The target is an Hpt domain-containing protein from Cellvibrionaceae.

Target sequence: MNESVDTDTLSMLKEVMEDDFQLLVSTFLDDAQLRIPQLFEEFNAGDGEMLRQTAHSLKGSSSNLGAVRLSELCFQVEHRAKENQLDGLEDVLYQVKAEFDQVRSILEGL

Starting minibinder: SLISMLEKLLKKENVPPSAFFAVLYLILQQADKFTKEEKEKVKKYFKEFKKELEELIKKNEDEEENEEFKEQLKDIEELIEKHIDNN

A model of the two together, with the target as the first chain:
């Protein structure tokens, strides 16, 4: 089964949100589209506190939308930024971007 | 609107907390754009949700789930303080 998104969570959201489900999904995708470049900018600037905050926010919205792998990657970014351990973090940021592309493809197919 | 989504969820029965949190995180990401009246609605609806969730936690036997709920409540409260109360 697809580990990028939790289909039980998405099915629940579709049922509960009814006509608002598509707005919820599109709002999430638009927000994440903006935040991912911010992660790269904050990483390149060496701004660990802002990187932590941006990653934390994306982690929360991803988790509750059922984008579980994206949420896990965001947690790794947040945790590393909190410890000011930015070495090698760029590889994780590229994984965040690739995972978001996968999540977007899945959610747009609904 | 996102705020009307939250209001609709409060009127429904048996809505899982994750649905409320999904909407709340997105609301708070955009809170800087809200009017004072919209910010007050967010705070009002969050208080209603929090009261109901705390009652659910008292009856829920899954301790790991309860800790996750409490952590997310704390996150939302911090975001409200940052984006609504301190603006």
């Amino acid at each position: 089964m697809n580990e990028s998104v939790d289909t039980d969570t998405l099915s629940m959201l579709k049922e509960v949100m009814e006509d608002d489900f598509q707005l919820l999904v599109s709002t999430f995708l638009d927000d994440a589209q903006l935040r991912i470049p911010q992660l790269f900018e904050e990483f390149n600037a060496g701004d660990g506190e802002m990187l932590r905050q941006t990653a934390h926010s994306l982690k929360g919205s991803s988790s509750n939308l059922g984008a579980v792998r994206l949420s896990e990657l965001c947690f790794q970014v947040e945790h590393r930024a909190k410890e000011n351990q930015l070495d090698g973090l760029e590889d994780v940021l590229y994984q965040v971007k690739a995972e978001f592309d996968q999540v977007r493809s899945i959610l747009e197919g609904l | 609107s996102l705020i009307s989504m939250l209001e609709k969820l409060l009127k429904k029965e048996n809505v899982p907390p994750s649905a409320f949190f999904a909407v709340l995180y997105l609301i708070l990401q955009q809170a800087d754009k809200f009017t004072k009246e919209e910010k007050e609605k967010v705070k009002k609806y969050f208080k209603e949700f929090k009261k109901e969730l705390e009652e659910l936690i008292k009856k829920n036997e899954d301790e790991e789930e309860n800790e996750e709920f409490k952590e997310q409540l704390k996150d939302i409260e911090e975001l409200i303080e940052k984006h609504i109360d301190n603006n």

All the structures and outcomes here are computed predictions, and none is an experimental measurement.

Round 1: what do M5->F and K8->Q, in the binder's first helix, do to the starting design?

Prediction: Modelled affinity falls sharply. Binder position 5 trades target L23 for V16, and neutral Q8 cannot keep the lysine's salt bridge to target D20. Binder L2 and L9 also lose contacts, and K12 loses its bridge to target E18. Weaker charge pairing may matter, but neither edit is tested alone.

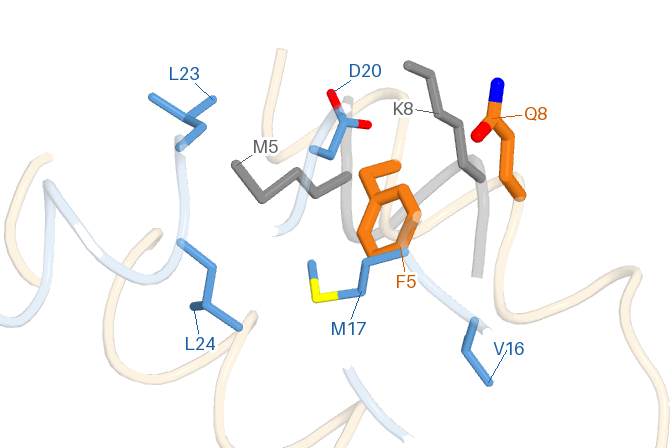
M5->F and K8->Q near target V16, M17, D20 and L23, with old side chains gray, new ones orange and target residues blue. Throughout, dashed lines are the polar contacts of just the one model drawn; the text counts only contacts that most of the models share.

Round 2: how does Q30->F, in the loop after binder helix 2, fare?

Prediction: The modelled interface holds about level. The glutamine only grazes target T27, whereas the ring rests against T27 and D31. The added contact brings no clear benefit, so the starting design remains the running best.

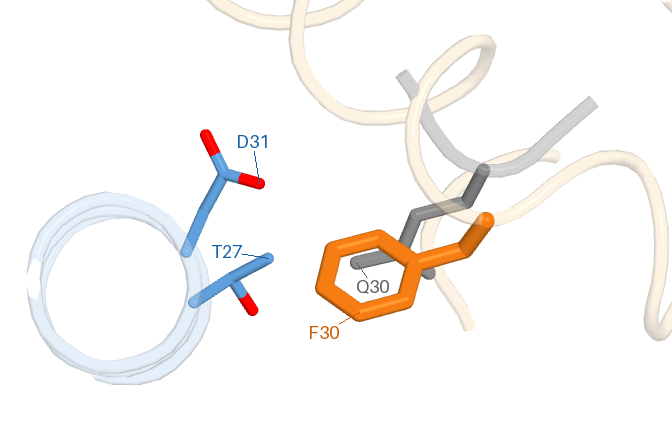
Q30->F beside target T27 and D31.

Round 3: what comes of A19->M and L26->F in helix 2, with K82->I in helix 4?

Prediction: The modelled interface deteriorates badly. Binder M19 reaches beyond target M12 to L13 and V16, F26 adds target S61, and I82 gives up a faint touch on target Q53. Meanwhile binder L2, K12 and V15 lose interactions, suggesting that the extra bulk disturbs the fit elsewhere.

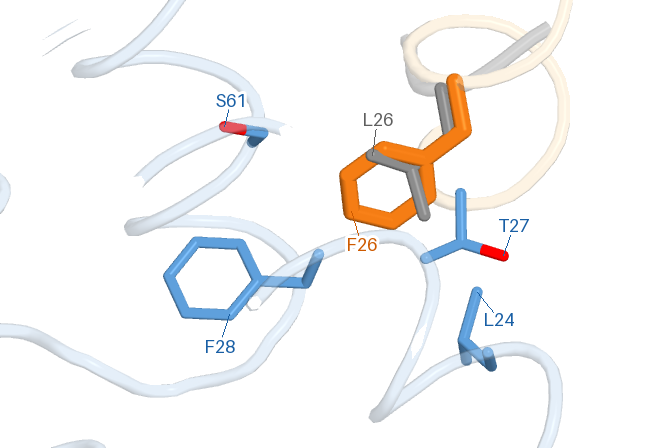
L26->F among target L24, T27, F28 and S61.

Round 4: what if helix 2 takes Y25->H and L26->V?

Prediction: Computed affinity hardly moves. Binder H25 keeps the tyrosine's contacts with target G60 and S61 and hydrogen-bonds to N64, while the shorter V26 no longer reaches target F28. Gains and losses may cancel, and the edits are not kept.

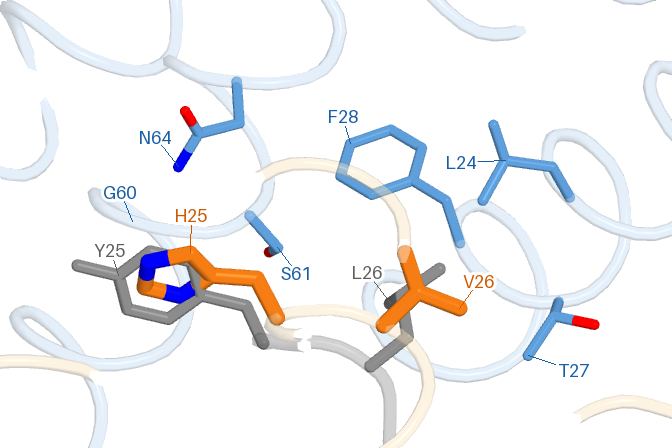
Y25->H and L26->V with target L24, T27, F28, G60, S61 and N64.

Round 5: how about P16->I in the loop before helix 2, A22->S within that helix and D75->Y in helix 4?

Prediction: There is a large fall in expected affinity. Binder position 16 moves from target M12 to V16, and Y75 loses the aspartate's hydrogen bond to target H56. Binder S22 meets target L24 and bonds to the backbone of N64, but the salt bridge to target E18 disappears. Any of the edits could be responsible.

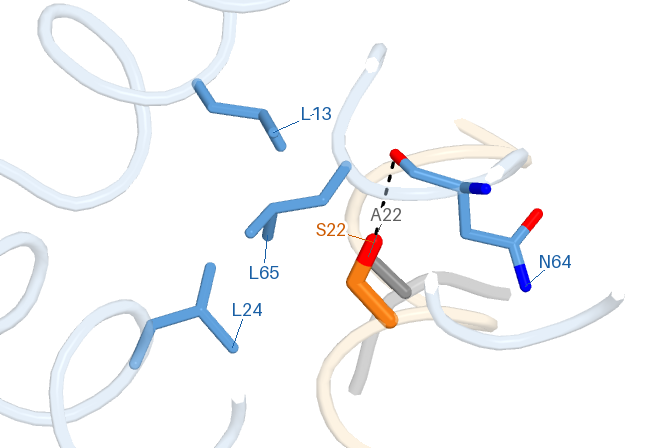
A22->S near target L13, L24, N64 and L65.

Round 6: what follows from L2->K and L9->Q in helix 1?

Prediction: The modelled interface deteriorates. Binder K2 keeps target T27 and adds L23, while binder Q9 keeps target M17 and adds V16. These contacts do not explain the decline, though polar side chains may suit this largely greasy surface less well than leucines.

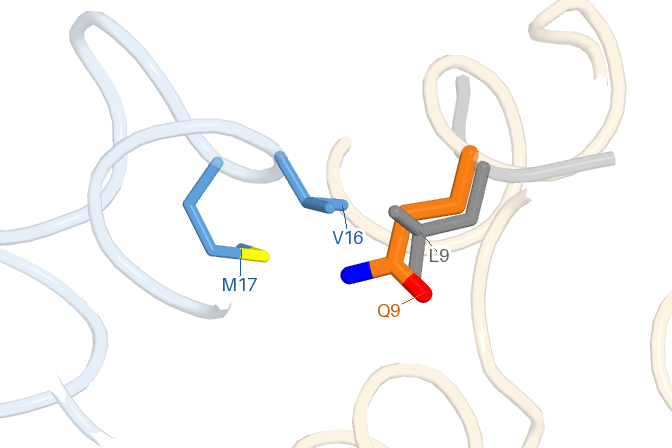
L9->Q beside target V16 and M17.

Round 7: where do the loop edit V15->A, F21->Y in helix 2 and D75->P in helix 4 lead?

Prediction: Computed affinity falls steeply. Binder A15 lets go of target V16, and Y21 only brushes target N64, where the phenylalanine sat firmly. The hydrogen bonds from helix 4 to target H56 and N64 vanish, plausibly because proline both removes a bonding group and strains the helix.

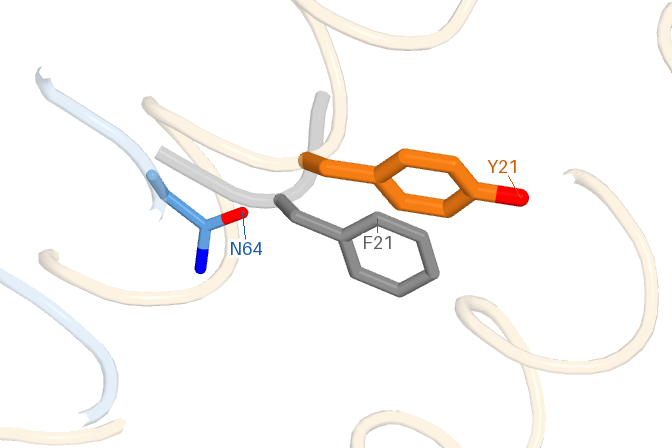
F21->Y next to target N64.

Round 8: what happens with L9->F in helix 1 and Q72->G in helix 4?

Prediction: Expected affinity falls. Binder F9 adds target V16 to the existing M17 contact, but G72 has no side chain to hydrogen-bond with target N64. That loss, or glycine's tendency to loosen helices, may outweigh anything the ring offers.

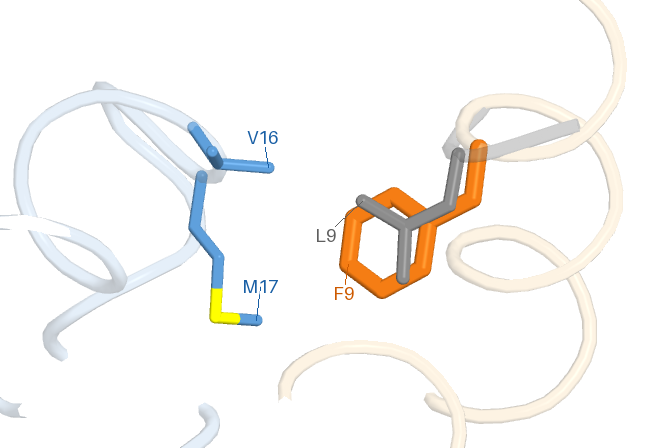
L9->F with target V16 and M17.

Round 9: what does L9->G do alone?

Prediction: It makes the modelled interface deteriorate. Target M17 loses contact with both binder position 9 and binder V23. Together with the glutamine and phenylalanine variants, this suggests that leucine provides a suitable nonpolar cover for the methionine.

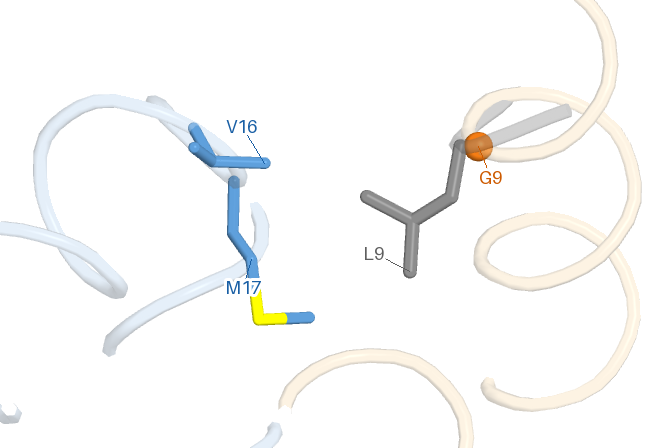
L9->G near target V16 and M17.

Round 10: how does the design respond to Q29->H in helix 2?

Prediction: Modelled affinity rises, and this variant becomes the running best. The glutamine lies against target D31 and R35 and hydrogen-bonds to S57. Histidine keeps those neighbours but bonds to D31, which binder L26 now also touches. A ring that donates a hydrogen bond to the carboxylate may suit this polar patch better.

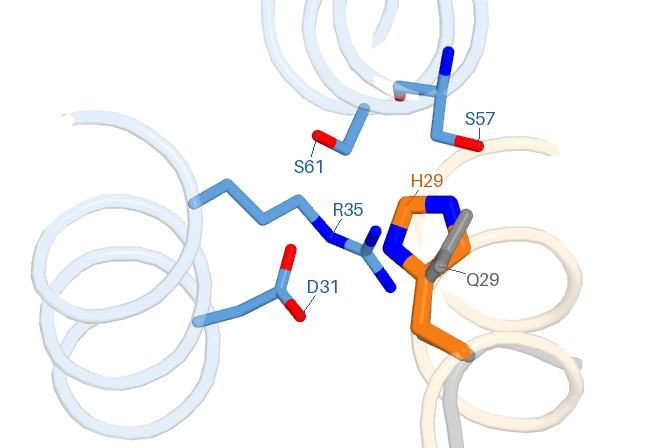
Q29->H among target D31, R35, S57 and S61.

Round 11: with H29 in place, what is the effect of S18->Y and A22->L in helix 2?

Prediction: The modelled interface improves, and both edits are carried forward. The serine only skims target M12 and N64, whereas tyrosine lies across T9, M12, L13 and N64. Leucine extends the alanine's contact with target N64 to L24, S61 and L65. Both seem to fill underused space, though binder V15 and A19 lose contacts.

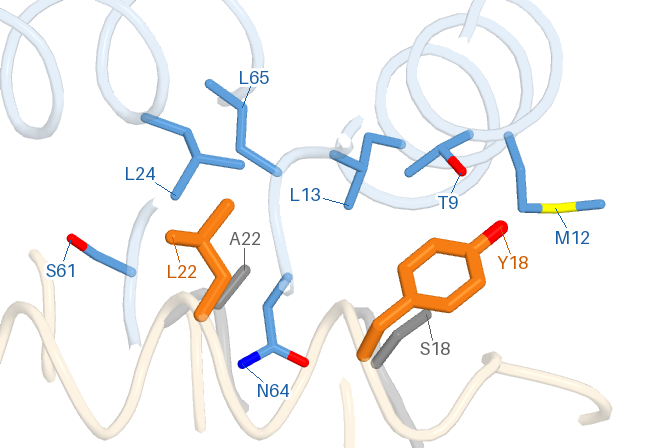
S18->Y and A22->L with target T9, M12, L13, L24, S61, N64 and L65.

Round 12: what about M5->F in helix 1 with L26->P in helix 2?

Prediction: Computed affinity falls. Binder F5 touches the same target residues as the methionine, but P26 loses target F28, and binder Y18 slips off target T9. Proline within the main contact helix is a likely culprit, although F5 also appears in the decline of round 1.

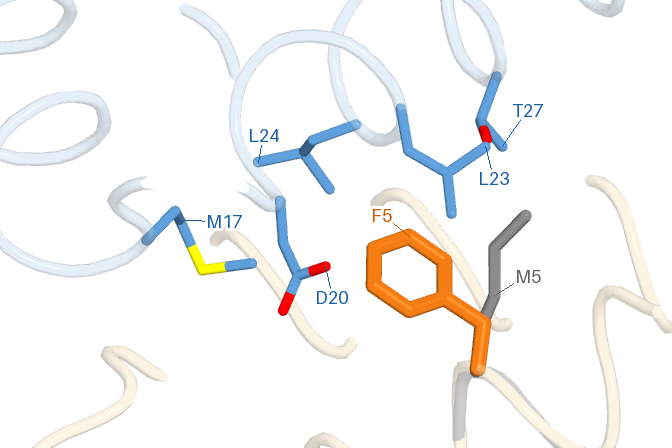
M5->F near target M17, D20, L23 and L24, with the old binder laid onto the new pose.

Round 13: what does the charge reversal K74->E in helix 4 do?

Prediction: Expected affinity is essentially unchanged. Neither side chain makes lasting contact with the target, which probably explains why the charge matters so little. The running best keeps its lysine.

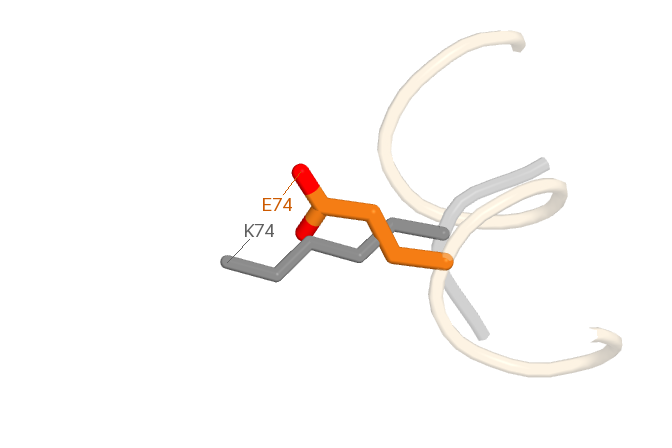
K74->E, with no target residue close enough to draw.

Round 14: how do M5->A in helix 1 and the loop edits Q30->H and F34->Y fare?

Prediction: The modelled interface improves, so all three join the running best. Binder A5 retains only target D20, giving up M17, L23 and L24, while binder L2 picks up those leucines. Binder H30 replaces a glancing touch on target T27 with a hydrogen bond to D31, taking over from binder H29. Binder position 34 stays off the target. The credit cannot be assigned to one edit.

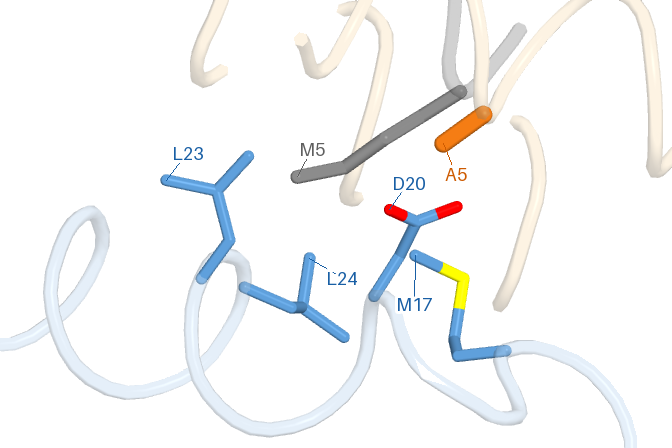
M5->A beside target M17, D20, L23 and L24.

Round 15: what comes of L22->V in helix 2?

Prediction: Modelled affinity falls sharply. Valine keeps target L24 but loses S61, N64 and L65. The pose shifts too, with binder L2 leaving target L23, L24 and T27 for D20. This lone edit suggests that leucine's longer reach helps seat the whole binder.

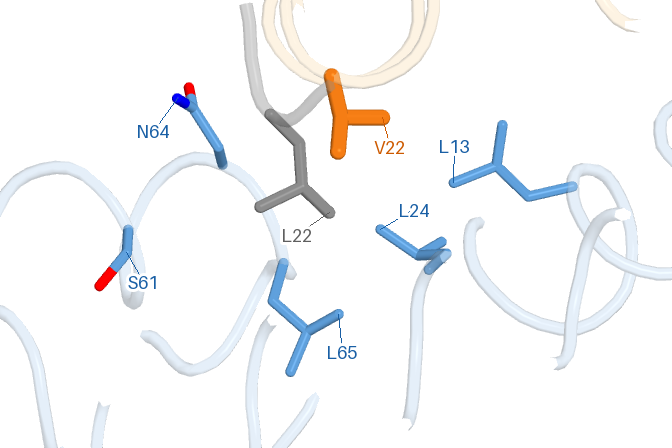
L22->V among target L13, L24, S61, N64 and L65.

Round 16: what if K8->E, F21->Q and E71->A are made in helices 1, 2 and 4?

Prediction: The modelled interface deteriorates severely. Beforehand, binder K8 pairs with target D20, while binder F21 and E71 lightly touch target N64 and K59, respectively. The variant cannot be placed reliably, so its contacts are unknown. Repulsion between the new glutamate and target D20 is one plausible cause.

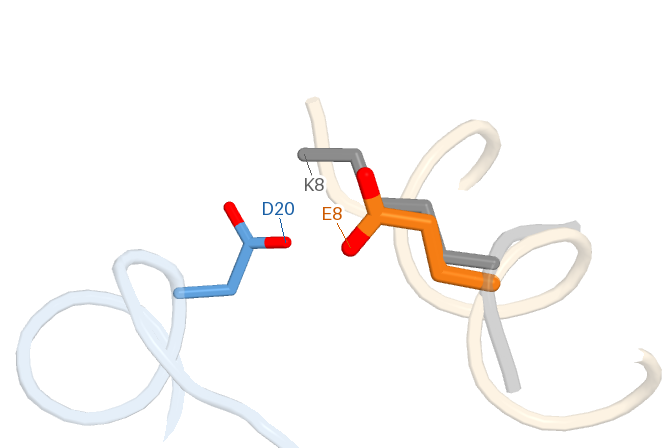
K8->E near target D20, with the variant laid onto the earlier design's pose.

Round 17: how does K12->R, in the loop after helix 1, compare?

Prediction: Computed affinity stays about the same. Arginine preserves the lysine's salt bridge to target E18, adds another to E15 and leans on V16. Such bridges may add little when water competes for the charges. The edit is not kept.

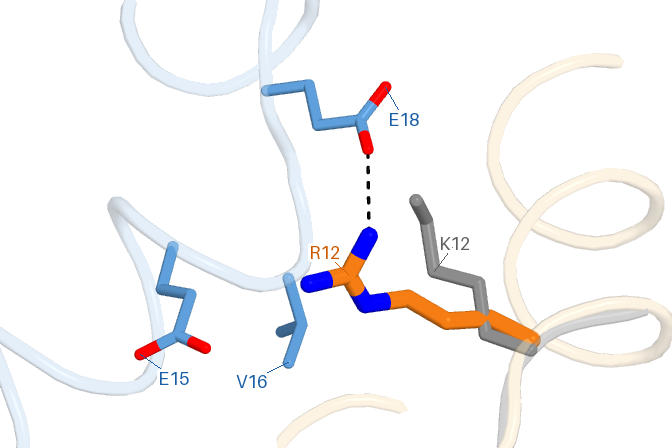
K12->R with target E15, V16 and E18.

Round 18: what happens when K12->R comes with L2->F in helix 1 and Q72->K in helix 4?

Prediction: Expected affinity falls a long way. Binder F2 keeps the leucine's partners, R12 behaves as before, and K72 hydrogen-bonds to target S63 as well as N64. However, binder K8 loses its bridge to target D20, and binder Y25 leaves target G60 for D31, R35 and S61. Since R12 alone is tolerated, suspicion rests on the other edits or the combination.

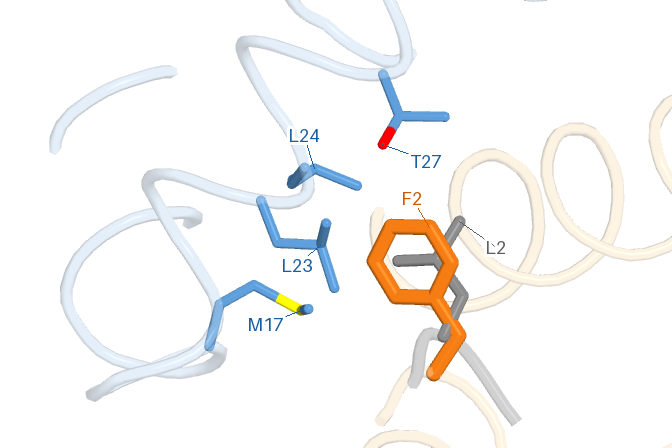
L2->F near target M17, L23, L24 and T27.

Round 19: where do K8->I in helix 1 and L26->V in helix 2 take the design?

Prediction: The modelled interface deteriorates greatly. Binder I8 touches target V16 instead of pairing with D20, binder V26 trades target F28 and D31 for L23 and L24, and the pose shifts. Valine is tolerated in round 4, which points toward the lost salt bridge, though the surrounding sequence differs.

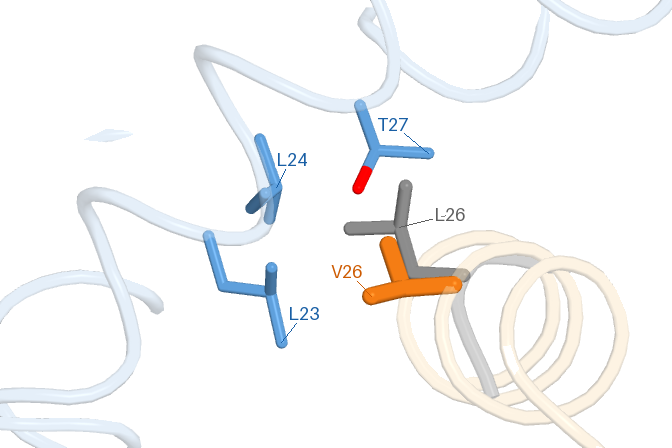
L26->V near target L23, L24 and T27, with the old binder laid onto the new pose.

The overall best is the design from round 14, carrying M5->A, S18->Y, A22->L, Q29->H, Q30->H and F34->Y. Its predicted affinity is far above that of the start, and its interface is modelled with confidence.

Final sequence: SLISALEKLLKKENVPPYAFFLVLYLILHHADKYTKEEKEKVKKYFKEFKKELEELIKKNEDEEENEEFKEQLKDIEELIEKHIDNN

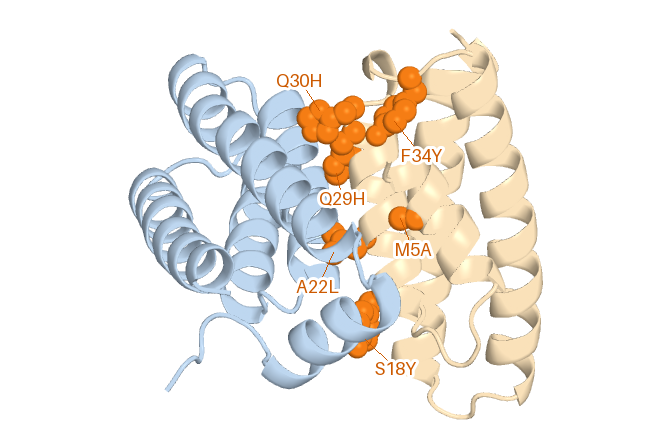
The whole final complex, with the target pale blue, the binder pale orange and side chains that differ from the start as orange spheres.

What does this target want from a binder? The predictions favor a helix 2 with well-fitted aromatic and nonpolar side chains: Y18 across target T9, M12 and L13, L22 reaching target L24, S61, N64 and L65, Y25 over target G60, and L26 against target T27 and F28. The evidence for leucine at 22 is the most direct. On helix 1, they favor L2 by target L23 and L24 and L9 by target V16 and M17, with alanine sufficient at position 5.

Around that core, the favored design matches polar partners. Binder K8 and K12 offer positive charge to target D20 and E18, histidines at 29 and 30 meet the patch of target D31, R35 and S57, and binder Q72 and D75 hydrogen-bond to target N64 and H56.

The predictions disfavor shortening binder L22 to valine or stripping L9 of its side chain. Less directly, since these edits come in combinations, they argue against removing the positive charge at position 8 and against putting proline into the contacting helices. Above all, they favor preserving the central fit, because extra contacts alone often leave the modelled interface no better.